Designing an antibody against a maleylpyruvate isomerase domain protein

The target is a mycothiol-dependent maleylpyruvate isomerase metal-binding domain-containing protein from Actinomycetes.

Target sequence: MSTVMELACAERADLAELLATLSPQQWASPSLCTGWTVKDVVAHVISYEELGVGGLLGRFAKGRVVNANQVGVEEYSSLTTQQLVDVLRAHLRPRGLTAAFGGMIGLVDTTIHHQDIRRALSLPRAVPAERLLRVLSLVQRNPRLGTPRRIRGLRLQANDIDWQCGHGLEVLGPGEALLMAITGRGDALGDLSGPGQPVLAARVGP

Starting antibody Fv, numbered sequentially along each chain: VH: EVQLVQSGAEVKKPGESLRISCKGSGYTFTKSPISWVRQMPGKGLEWMGRINPRRDEINYSPSFQGHVTLSADKSISTAYLQWSSLKASDTAIYYCARSEEGLLTVLGSWGQGTLVTVSS VL: DIQMTQSPSSLSASVGDRVTITCRASQSRNYYVNWYQQKPGKAPKLLIYATDTLQSGVPSRFSGRLSGTDFTLTISSLQPEDFATYYCQQLYGNTLTFGQGTKVEIK

Backbone model:
């Protein structure tokens, strides 16, 4: 059984592999993250890896806690796409803030944003099952992602991996679609079915 | 070594009941769902449904919902496929198949098949 | 009725030939398929899962890939023991669905 950190490393490697194949047009395309291009999402993924204590204090001061992610995106905005890939490859193992809880933040953040890119570009993949199962388990009780509120009173059941969560009206579909919907991505709602799907859709929004 | 051993061939008349079995060994029975797959003479493969013994969870193909019953006995690592009233159109080979651990859609291990013949 | 379109339905080839079998899902949301081999009188055997991952013990002459909108199974150098029917399989909605099969005959 792989550790959370090992899964995070593997996910980052898979993302780097995808990014190495993208055209300039694909890098400039909108992602599922409103207001961010594919390039911006990648900048976000790597933005905390090279900071020390002083750098973290500076970023929080500029971003006022609420906007810290956008400050990171702006700080990396001058890098070329090749430079971003190089930084990601140099930091396959998460460190700094994204290494917290044995790599949990790195694994969850990278997996969700990898799918933000793939869905936006119509470049689907089969997310490795061990990784997907672990990420689903990690996000289901994470209030920072809004997941507990979105899934209250619902019974989520994956139809491609052996995972389920909760009690109530059933929401059924691929595990990746459940992951993306319960973390707020309305794009994934079309892949889900069951009497709970309209309830989840109302909570996720467009 | 994962093995799925199915009960022997059956010859039945329309209207009779039947239960066939699939005994698993070489893995933790509750960690992998068991699917049933029908193959009519000269035809392809048709998924009938799946039982997950860990969660007492059964999912039927729409084509088979209400026509068969899936069950399992965890104490003897055995899954069952059952008809309350057989029809001639039920004549087929029936396979059980174990899902790869954690993967519901990947049928990694298969039983040898049970031929069910239903004729007057 | 929600069967994957599998082509060809049958083929004949010589030992050593490169053989390609194609499977198109009926829905654009399918992002992987599995491939099974069934020899006459035997149970199906998993060859490839998740489009391109070989099952343990499967010879390296078998490969799978997604090319454009089509999933393919390729046998790079056909062997006498590869005479069989091959099935692709996907998840469509909440149902596992199989292609109609491709019978490969060795000449």
């Amino acid at each position: 059984m792989s550790t959370v950190m090992e899964l995070a490393c593997a996910e980052r490697a898979d993302l780097a592999e995808l990014l190495a194949t993208l055209s300039p047009q694909q890098w400039a395309s909108p992602s599922l993250c409103t207001g961010w291009t594919v390039k911006d999402v990648v900048a976000h993924v790597i933005s905390y890896e090279e900071l020390g204590v002083g750098g973290l204090l500076g970023r929080f001061a500029k971003g006022r806690v609420v906007n810290a992610n956008q400050v990171g995106v702006e700080e990396y905005s001058s890098l070329t796409t090749q430079q971003l890939v190089d930084v990601l490859r140099a930091h396959l193992r998460p460190r700094g803030l994204t290494a917290a809880f044995g790599g949990m933040i790195g694994l969850v953040d990278t997996t969700i944003h990898h799918q933000d890119i793939r869905r936006a570009l119509s470049l689907p993949r089969a997310v490795p099952a061990e990784r997907l199962l672990r990420v689903l388990s990690l996000v289901q009780r994470n209030p920072r992602l809004g997941t507990p509120r979105r899934i209250r009173g619902l019974r989520l059941q994956a139809n491609d991996i052996d995972w389920q969560c909760g009690h109530g009206l059933e929401v059924l579909g691929p595990g990746e679609a459940l992951l993306m919907a319960i973390t707020g991505r309305g794009d994934a709602l079309g892949d889900l079915s069951g009497p709970g799907q309209p309830v989840l859709a109302a909570r996720v929004g467009p | 070594e994962v093995q799925l051993v199915q009960s022997g061939a059956e010859v039945k008349k329309p209207g009779e009941s039947l239960r066939i079995s699939c005994k698993g060994s070489g893995y933790t029975f509750t960690k992998s769902p068991i699917s049933w797959v029908r193959q009519m003479p000269g035809k392809g493969l048709e998924w009938m449904g799946r039982i997950n013994p860990r969660r007492d969870e059964i999912n039927y193909s729409p084509s088979f919902q209400g026509h068969v019953t899936l069950s399992a006995d965890k104490s003897i690592s055995t899954a069952y496929l059952q008809w309350s009233s057989l029809k001639a159109s039920d004549t087929a080979i029936y396979y059980c198949a174990r899902s790869e651990e954690g993967l519901l859609t990947v049928l990694g291990s298969w039983g040898q098949g049970t031929l069910v013949t239903v004729s007057s | 009725d929600i069967q994957m379109t599998q082509s060809p339905s049958s083929l004949s080839a010589s030992v050593g030939d490169r053989v390609t079998i194609t499977c198109r899902a009926s829905q654009s949301r399918n992002y992987y398929v599995n491939w099974y081999q069934q020899k006459p009188g035997k149970a199906p055997k998993l060859l490839i899962y998740a489009t391109d991952t070989l099952q343990s013990g499967v010879p390296s002459r078998f490969s799978g890939r997604l090319s454009g909108t089509d999933f393919t199974l390729t046998i790079s150098s056909l062997q006498p023991e590869d005479f069989a029917t091959y099935y692709c399989q996907q998840l469509y909605g909440n149902t596992l669905t199989f292609g109609q099969g491709t019978k490969v005959e060795i000449k």

Every structure and outcome here reflects a model's prediction of the interface rather than a laboratory measurement.

The first candidate, heavy K31→Y + heavy R55→F, is predicted to bind more weakly than the starting design. Heavy position 31 only grazes target D162 with either side chain. Heavy R55, in CDR-H2, forms a salt bridge with that aspartate, and phenylalanine gives this up while still resting against target Q164. The lost charge pair is a plausible cause, though the mutations are not tested separately.

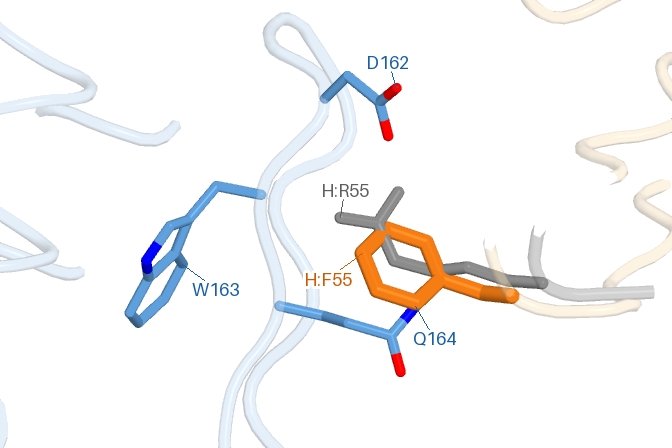
Heavy R55→F near target D162, W163 and Q164, with the old side chain gray, the new one orange and target residues blue. The close-ups each come from a single predicted structure, whose polar contacts are dashed; the text counts only contacts that most of the models share.

Heavy L104→F is predicted to be deleterious. This CDR-H3 leucine lies along target N159 through D162 and makes a backbone hydrogen bond with D160. Phenylalanine keeps these contacts, but heavy N52 loses its hydrogen bond to target D162. Despite gains elsewhere, the larger ring may disturb the fit around this loop.

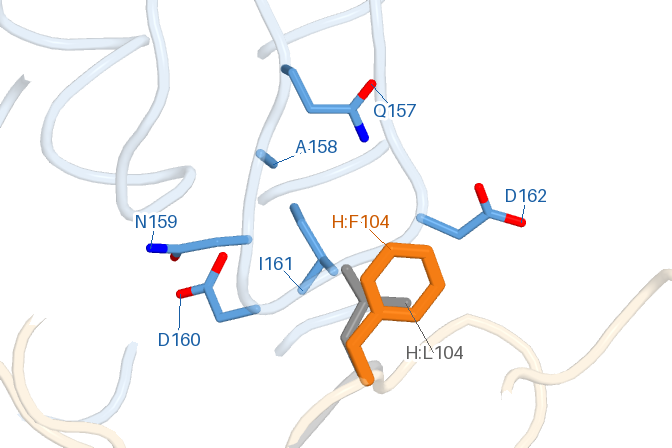
Heavy L104→F beside target Q157 through D162.

For heavy R54→K + heavy T105→Q, the predicted effect is strongly negative. Heavy R54 originally forms a salt bridge with target D162, and heavy T105 sits against target D160. Lysine keeps the charge but offers fewer hydrogen-bonding options, while glutamine is longer than threonine. No reliable binding arrangement emerges, so the cause stays open.

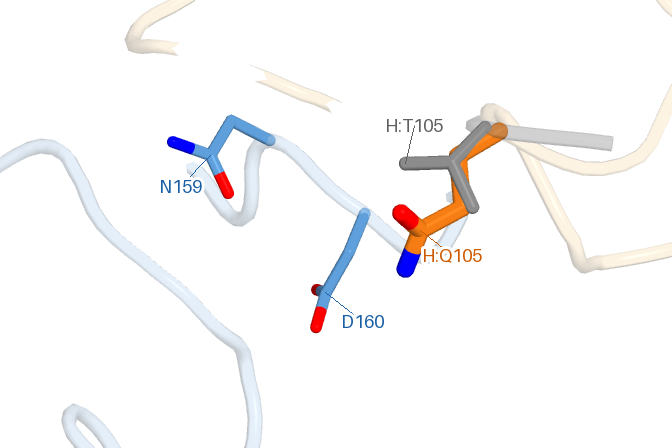
Heavy T105→Q near target N159 and D160.

Heavy L104→R + light G93→A is also predicted to bind far more weakly. A long, charged side chain replaces the leucine lining the target loop, and a methyl group appears where the CDR-L3 backbone hydrogen-bonds to target N159. Either could spoil a close fit, but the modelled complex is too uncertain to tell.

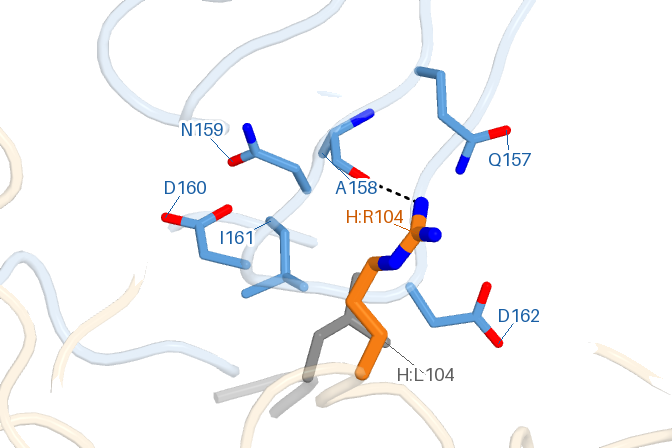
Heavy L104→R alongside target Q157 through D162.

Heavy G102→L is predicted to be beneficial. Glycine contributes a backbone hydrogen bond to target D162. Leucine preserves it and also reaches target E130, while light R29 gains a salt bridge with target D187. The added surface may help, and this becomes the best design so far.

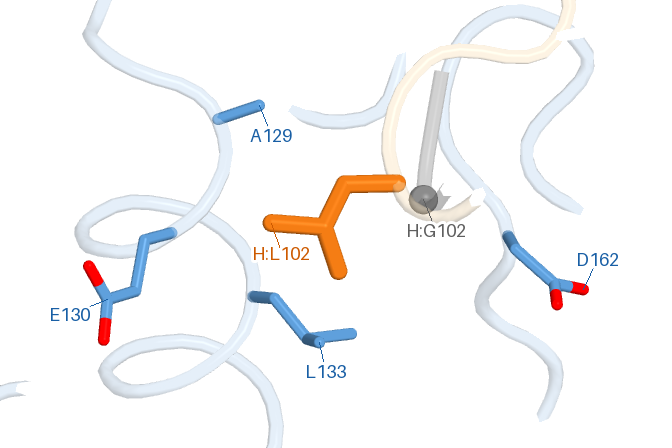
Heavy G102→L with target A129, E130, L133 and D162.

On that background, heavy T105→V is predicted to be neutral. Valine has nearly the shape of threonine and rests on target D160 just as it does, suggesting that the hydroxyl is dispensable. The mutation is not kept.

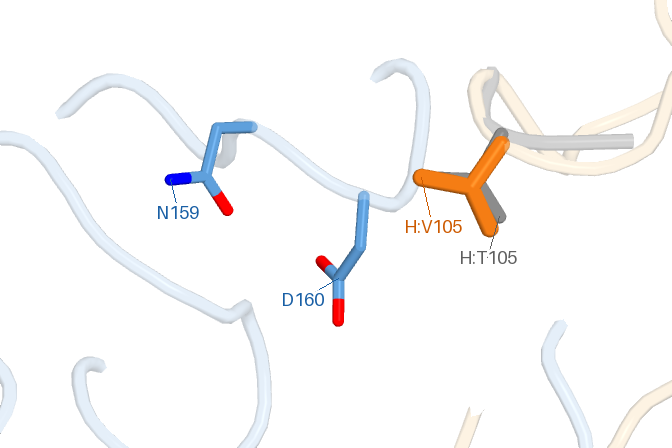
Heavy T105→V beside target N159 and D160.

The predicted effect of light N30→Y + light N94→Q is negative. In CDR-L1, N30 hydrogen-bonds to target D160, whereas tyrosine leans on target P174 instead. In CDR-L3, glutamine keeps N94's contact with target L172 but drops its hydrogen bond to target N159. Short amides may suit this polar loop better, although the two losses cannot be weighed separately.

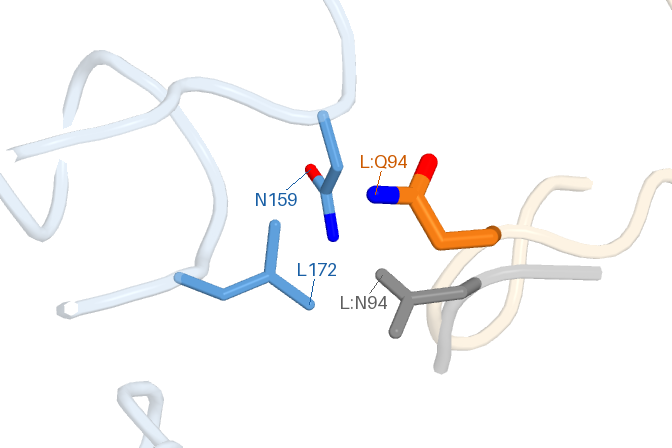
Light N94→Q near target N159 and L172.

Heavy T105→V + light L91→V is predicted to bind more tightly. Heavy position 105 again stays against target D160. The shorter light V91 withdraws from D160 but still touches target N159. Meanwhile, heavy R54 gains a hydrogen bond to the backbone of target D162, and heavy L103 settles against target I161. Since heavy T105→V was neutral alone, the gain probably comes from light V91 or from the pairing, perhaps by giving the target loop more room. Both mutations join the best design so far.

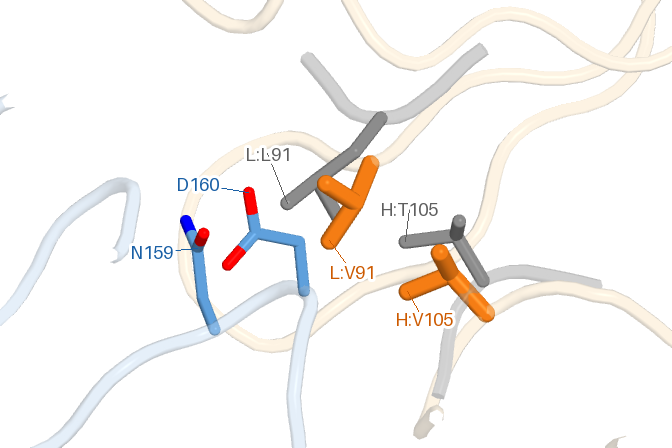
Heavy T105→V + light L91→V around target N159 and D160.

Light Y32→T is predicted to be strongly deleterious. The CDR-L1 tyrosine only brushes target V127, A129 and D160. Threonine contacts target A126, and heavy L103 loses its contact with target I161. Such modest changes hardly explain so large a drop, though the ring may help support CDR-H3.

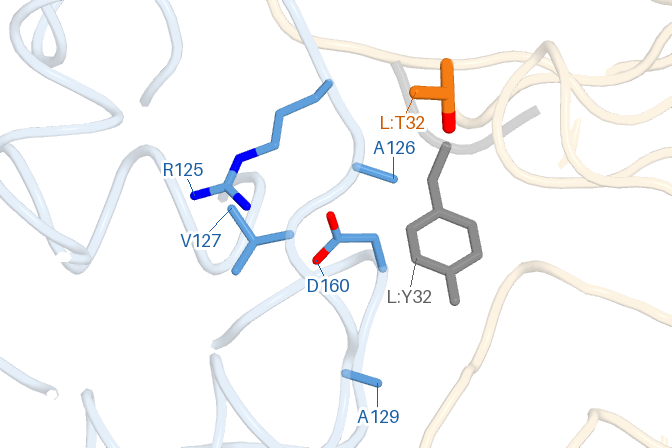
Light Y32→T with target R125, A126, V127, A129 and D160.

Heavy L102→I + light N30→D is predicted to bind more weakly. Isoleucine retains leucine's backbone bond and its contacts with target E130 and L133, adding A129, although heavy L103 slips off target I161. Light N30, which in the best design so far hydrogen-bonds to target N159 and touches P174, becomes a negative charge close to target D160. Repulsion is a likely contributor, but the isoleucine may share the blame.

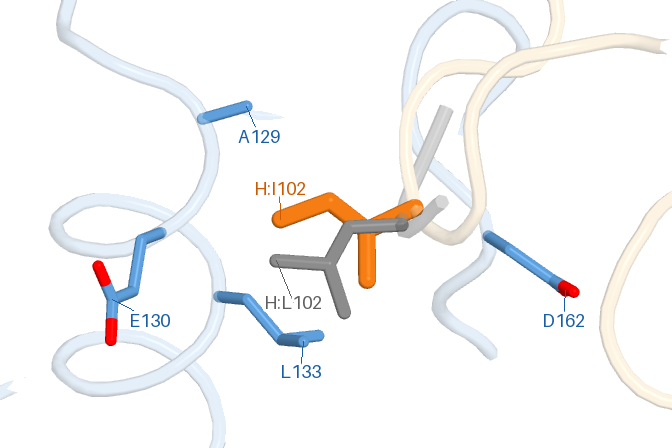
Heavy L102→I near target A129, E130, L133 and D162.

For heavy L102→G + heavy V106→A, the predicted effect is positive. Restoring glycine keeps the backbone bond to target D162 but gives up contact with target E130 and L133. Heavy position 106 has no stable contact with the target before or after. Light Y32 now rests on target A129, while heavy R54 loses its bond to the D162 backbone. These contacts do not clearly explain the gain. Leucine helped earlier, so the smaller alanine may be letting CDR-H3 settle differently, but neither mutation is isolated. Both are carried forward.

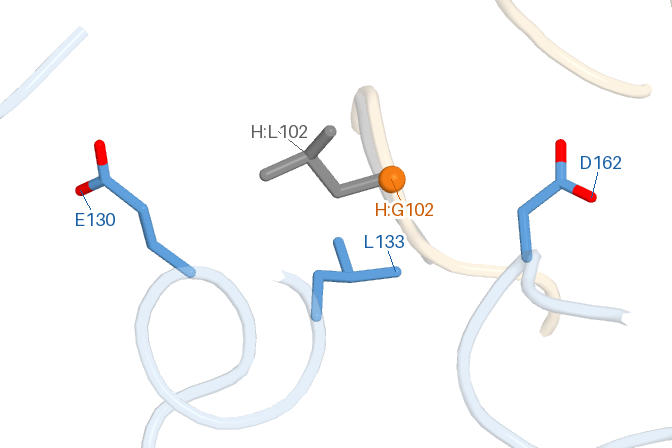
Heavy L102→G with target E130, L133 and D162.

Heavy G102→A + heavy L104→Q is predicted to bind much more weakly. Alanine loses the backbone bond to target D162. Glutamine keeps the one to target D160, but of leucine's broad packing only the contact with I161 survives. The antibody shifts, and light R29 and N30 lose contacts too. Because heavy position 102 has accommodated leucine, alanine's size alone is an unlikely explanation, and losing the hydrophobic side chain at heavy 104 may matter more.

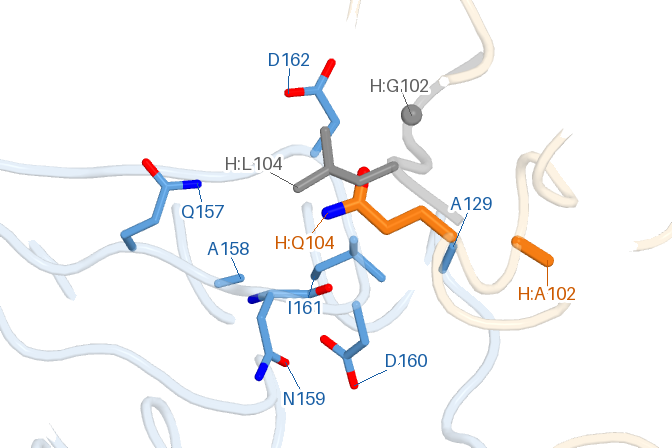
Heavy G102→A + heavy L104→Q with target A129 and Q157 through D162.

Light Y31→I + light V91→T is predicted to be deleterious. Tyrosine covers target P124 and A126, while isoleucine leaves them for target P174. Threonine stays against target N159 and adds a hydrogen bond to its backbone. However, light N30 loses its contacts with target N159 and P174, and light R29 no longer packs against target D191. The new bond apparently cannot offset a rearranged CDR-L1.

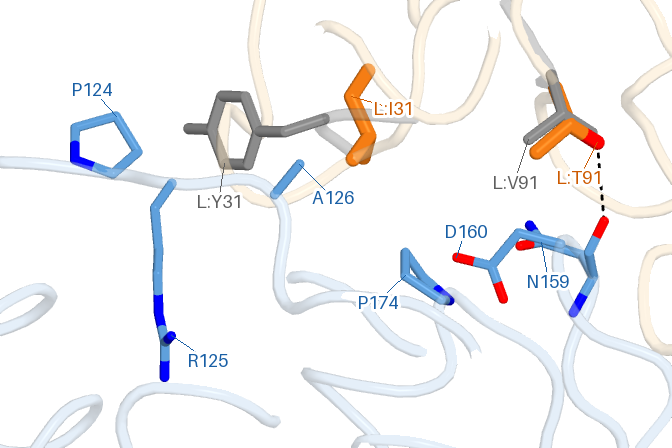
Light Y31→I + light V91→T with target P124, R125, A126, N159, D160 and P174.

Light V33→L is predicted to be neutral. Neither side chain makes lasting contact with the target. Nearby, light N30 gains a hydrogen bond to target D160 and light Y31 reaches target R125, without a net benefit. Valine stays.

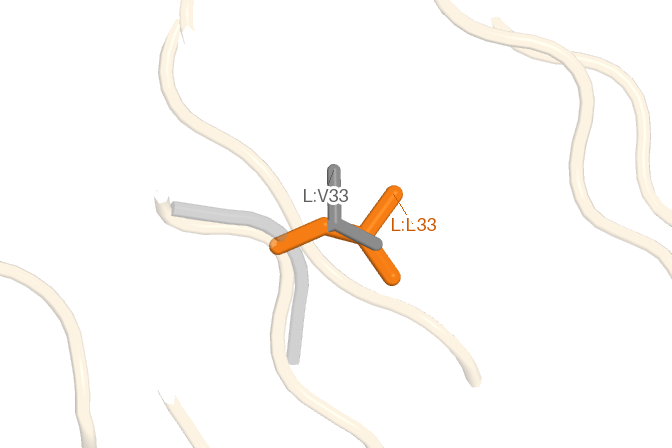
Light V33→L, with no target residue close enough to be drawn.

The predicted effect of heavy G102→R + light N30→R is strongly negative. Heavy R102 lies against target L133 but lacks the backbone bond to target D162. Light R30 gives up the hydrogen bond to target N159 and only skims target P174 and D191. Heavy L103 loses target I161, and light Y32 trades its bonds to the backbone of target V127 and A129 for one to D160. Although the surface is acidic, neither arginine finds a salt bridge, and their bulk probably disrupts the fit.

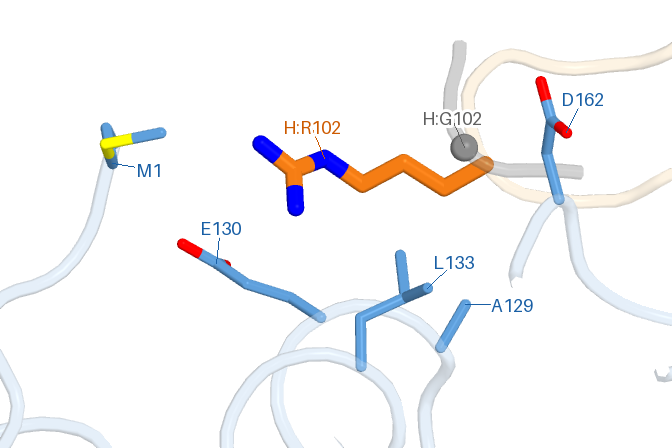
Heavy G102→R with target M1, A129, E130, L133 and D162.

The best design overall carries heavy T105→V + heavy V106→A + light L91→V, with heavy position 102 back at glycine. It is predicted to bind far more tightly than the starting design, and its interface is modelled with confidence.

Final sequence: VH: EVQLVQSGAEVKKPGESLRISCKGSGYTFTKSPISWVRQMPGKGLEWMGRINPRRDEINYSPSFQGHVTLSADKSISTAYLQWSSLKASDTAIYYCARSEEGLLVALGSWGQGTLVTVSS VL: DIQMTQSPSSLSASVGDRVTITCRASQSRNYYVNWYQQKPGKAPKLLIYATDTLQSGVPSRFSGRLSGTDFTLTISSLQPEDFATYYCQQVYGNTLTFGQGTKVEIK

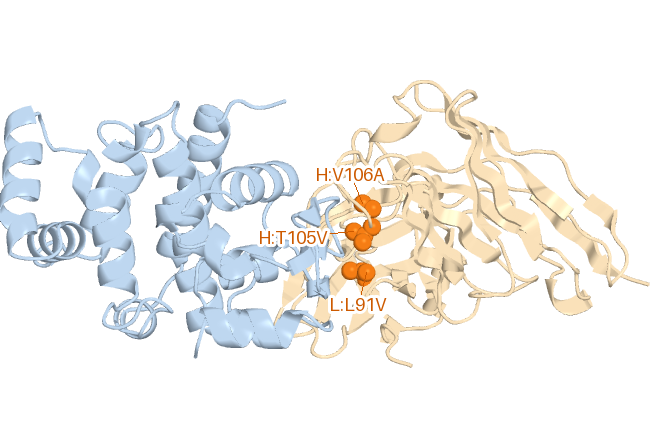
The whole final complex, with the target pale blue, the binder pale orange and side chains that differ from the start as orange spheres.

The predictions favor a close fit around the target's N159 to D162 loop. Target D162 takes salt bridges from heavy R54 and R55, a hydrogen bond from heavy N52 and a backbone bond from heavy position 102, where glycine or leucine can serve. Heavy L104 lines the loop, and leucine fares best among the side chains tried there. Heavy L103 covers target A129 and I161, while light N30 and the backbone of light G93 hydrogen-bond to target N159. Further out, heavy E57 pairs with target R155, and light R29 with target D187 and D191.

The predictions also favor tyrosines at light 31 and 32, against the target's P124 to A129 stretch, and compact side chains at light 91 and heavy 105 and 106, at least in combination. They argue against a negative charge beside target D160, against bulkier or polar replacements for heavy L104, and against adding contacts at the cost of the hydrogen bonds and salt bridges that hold the central loop.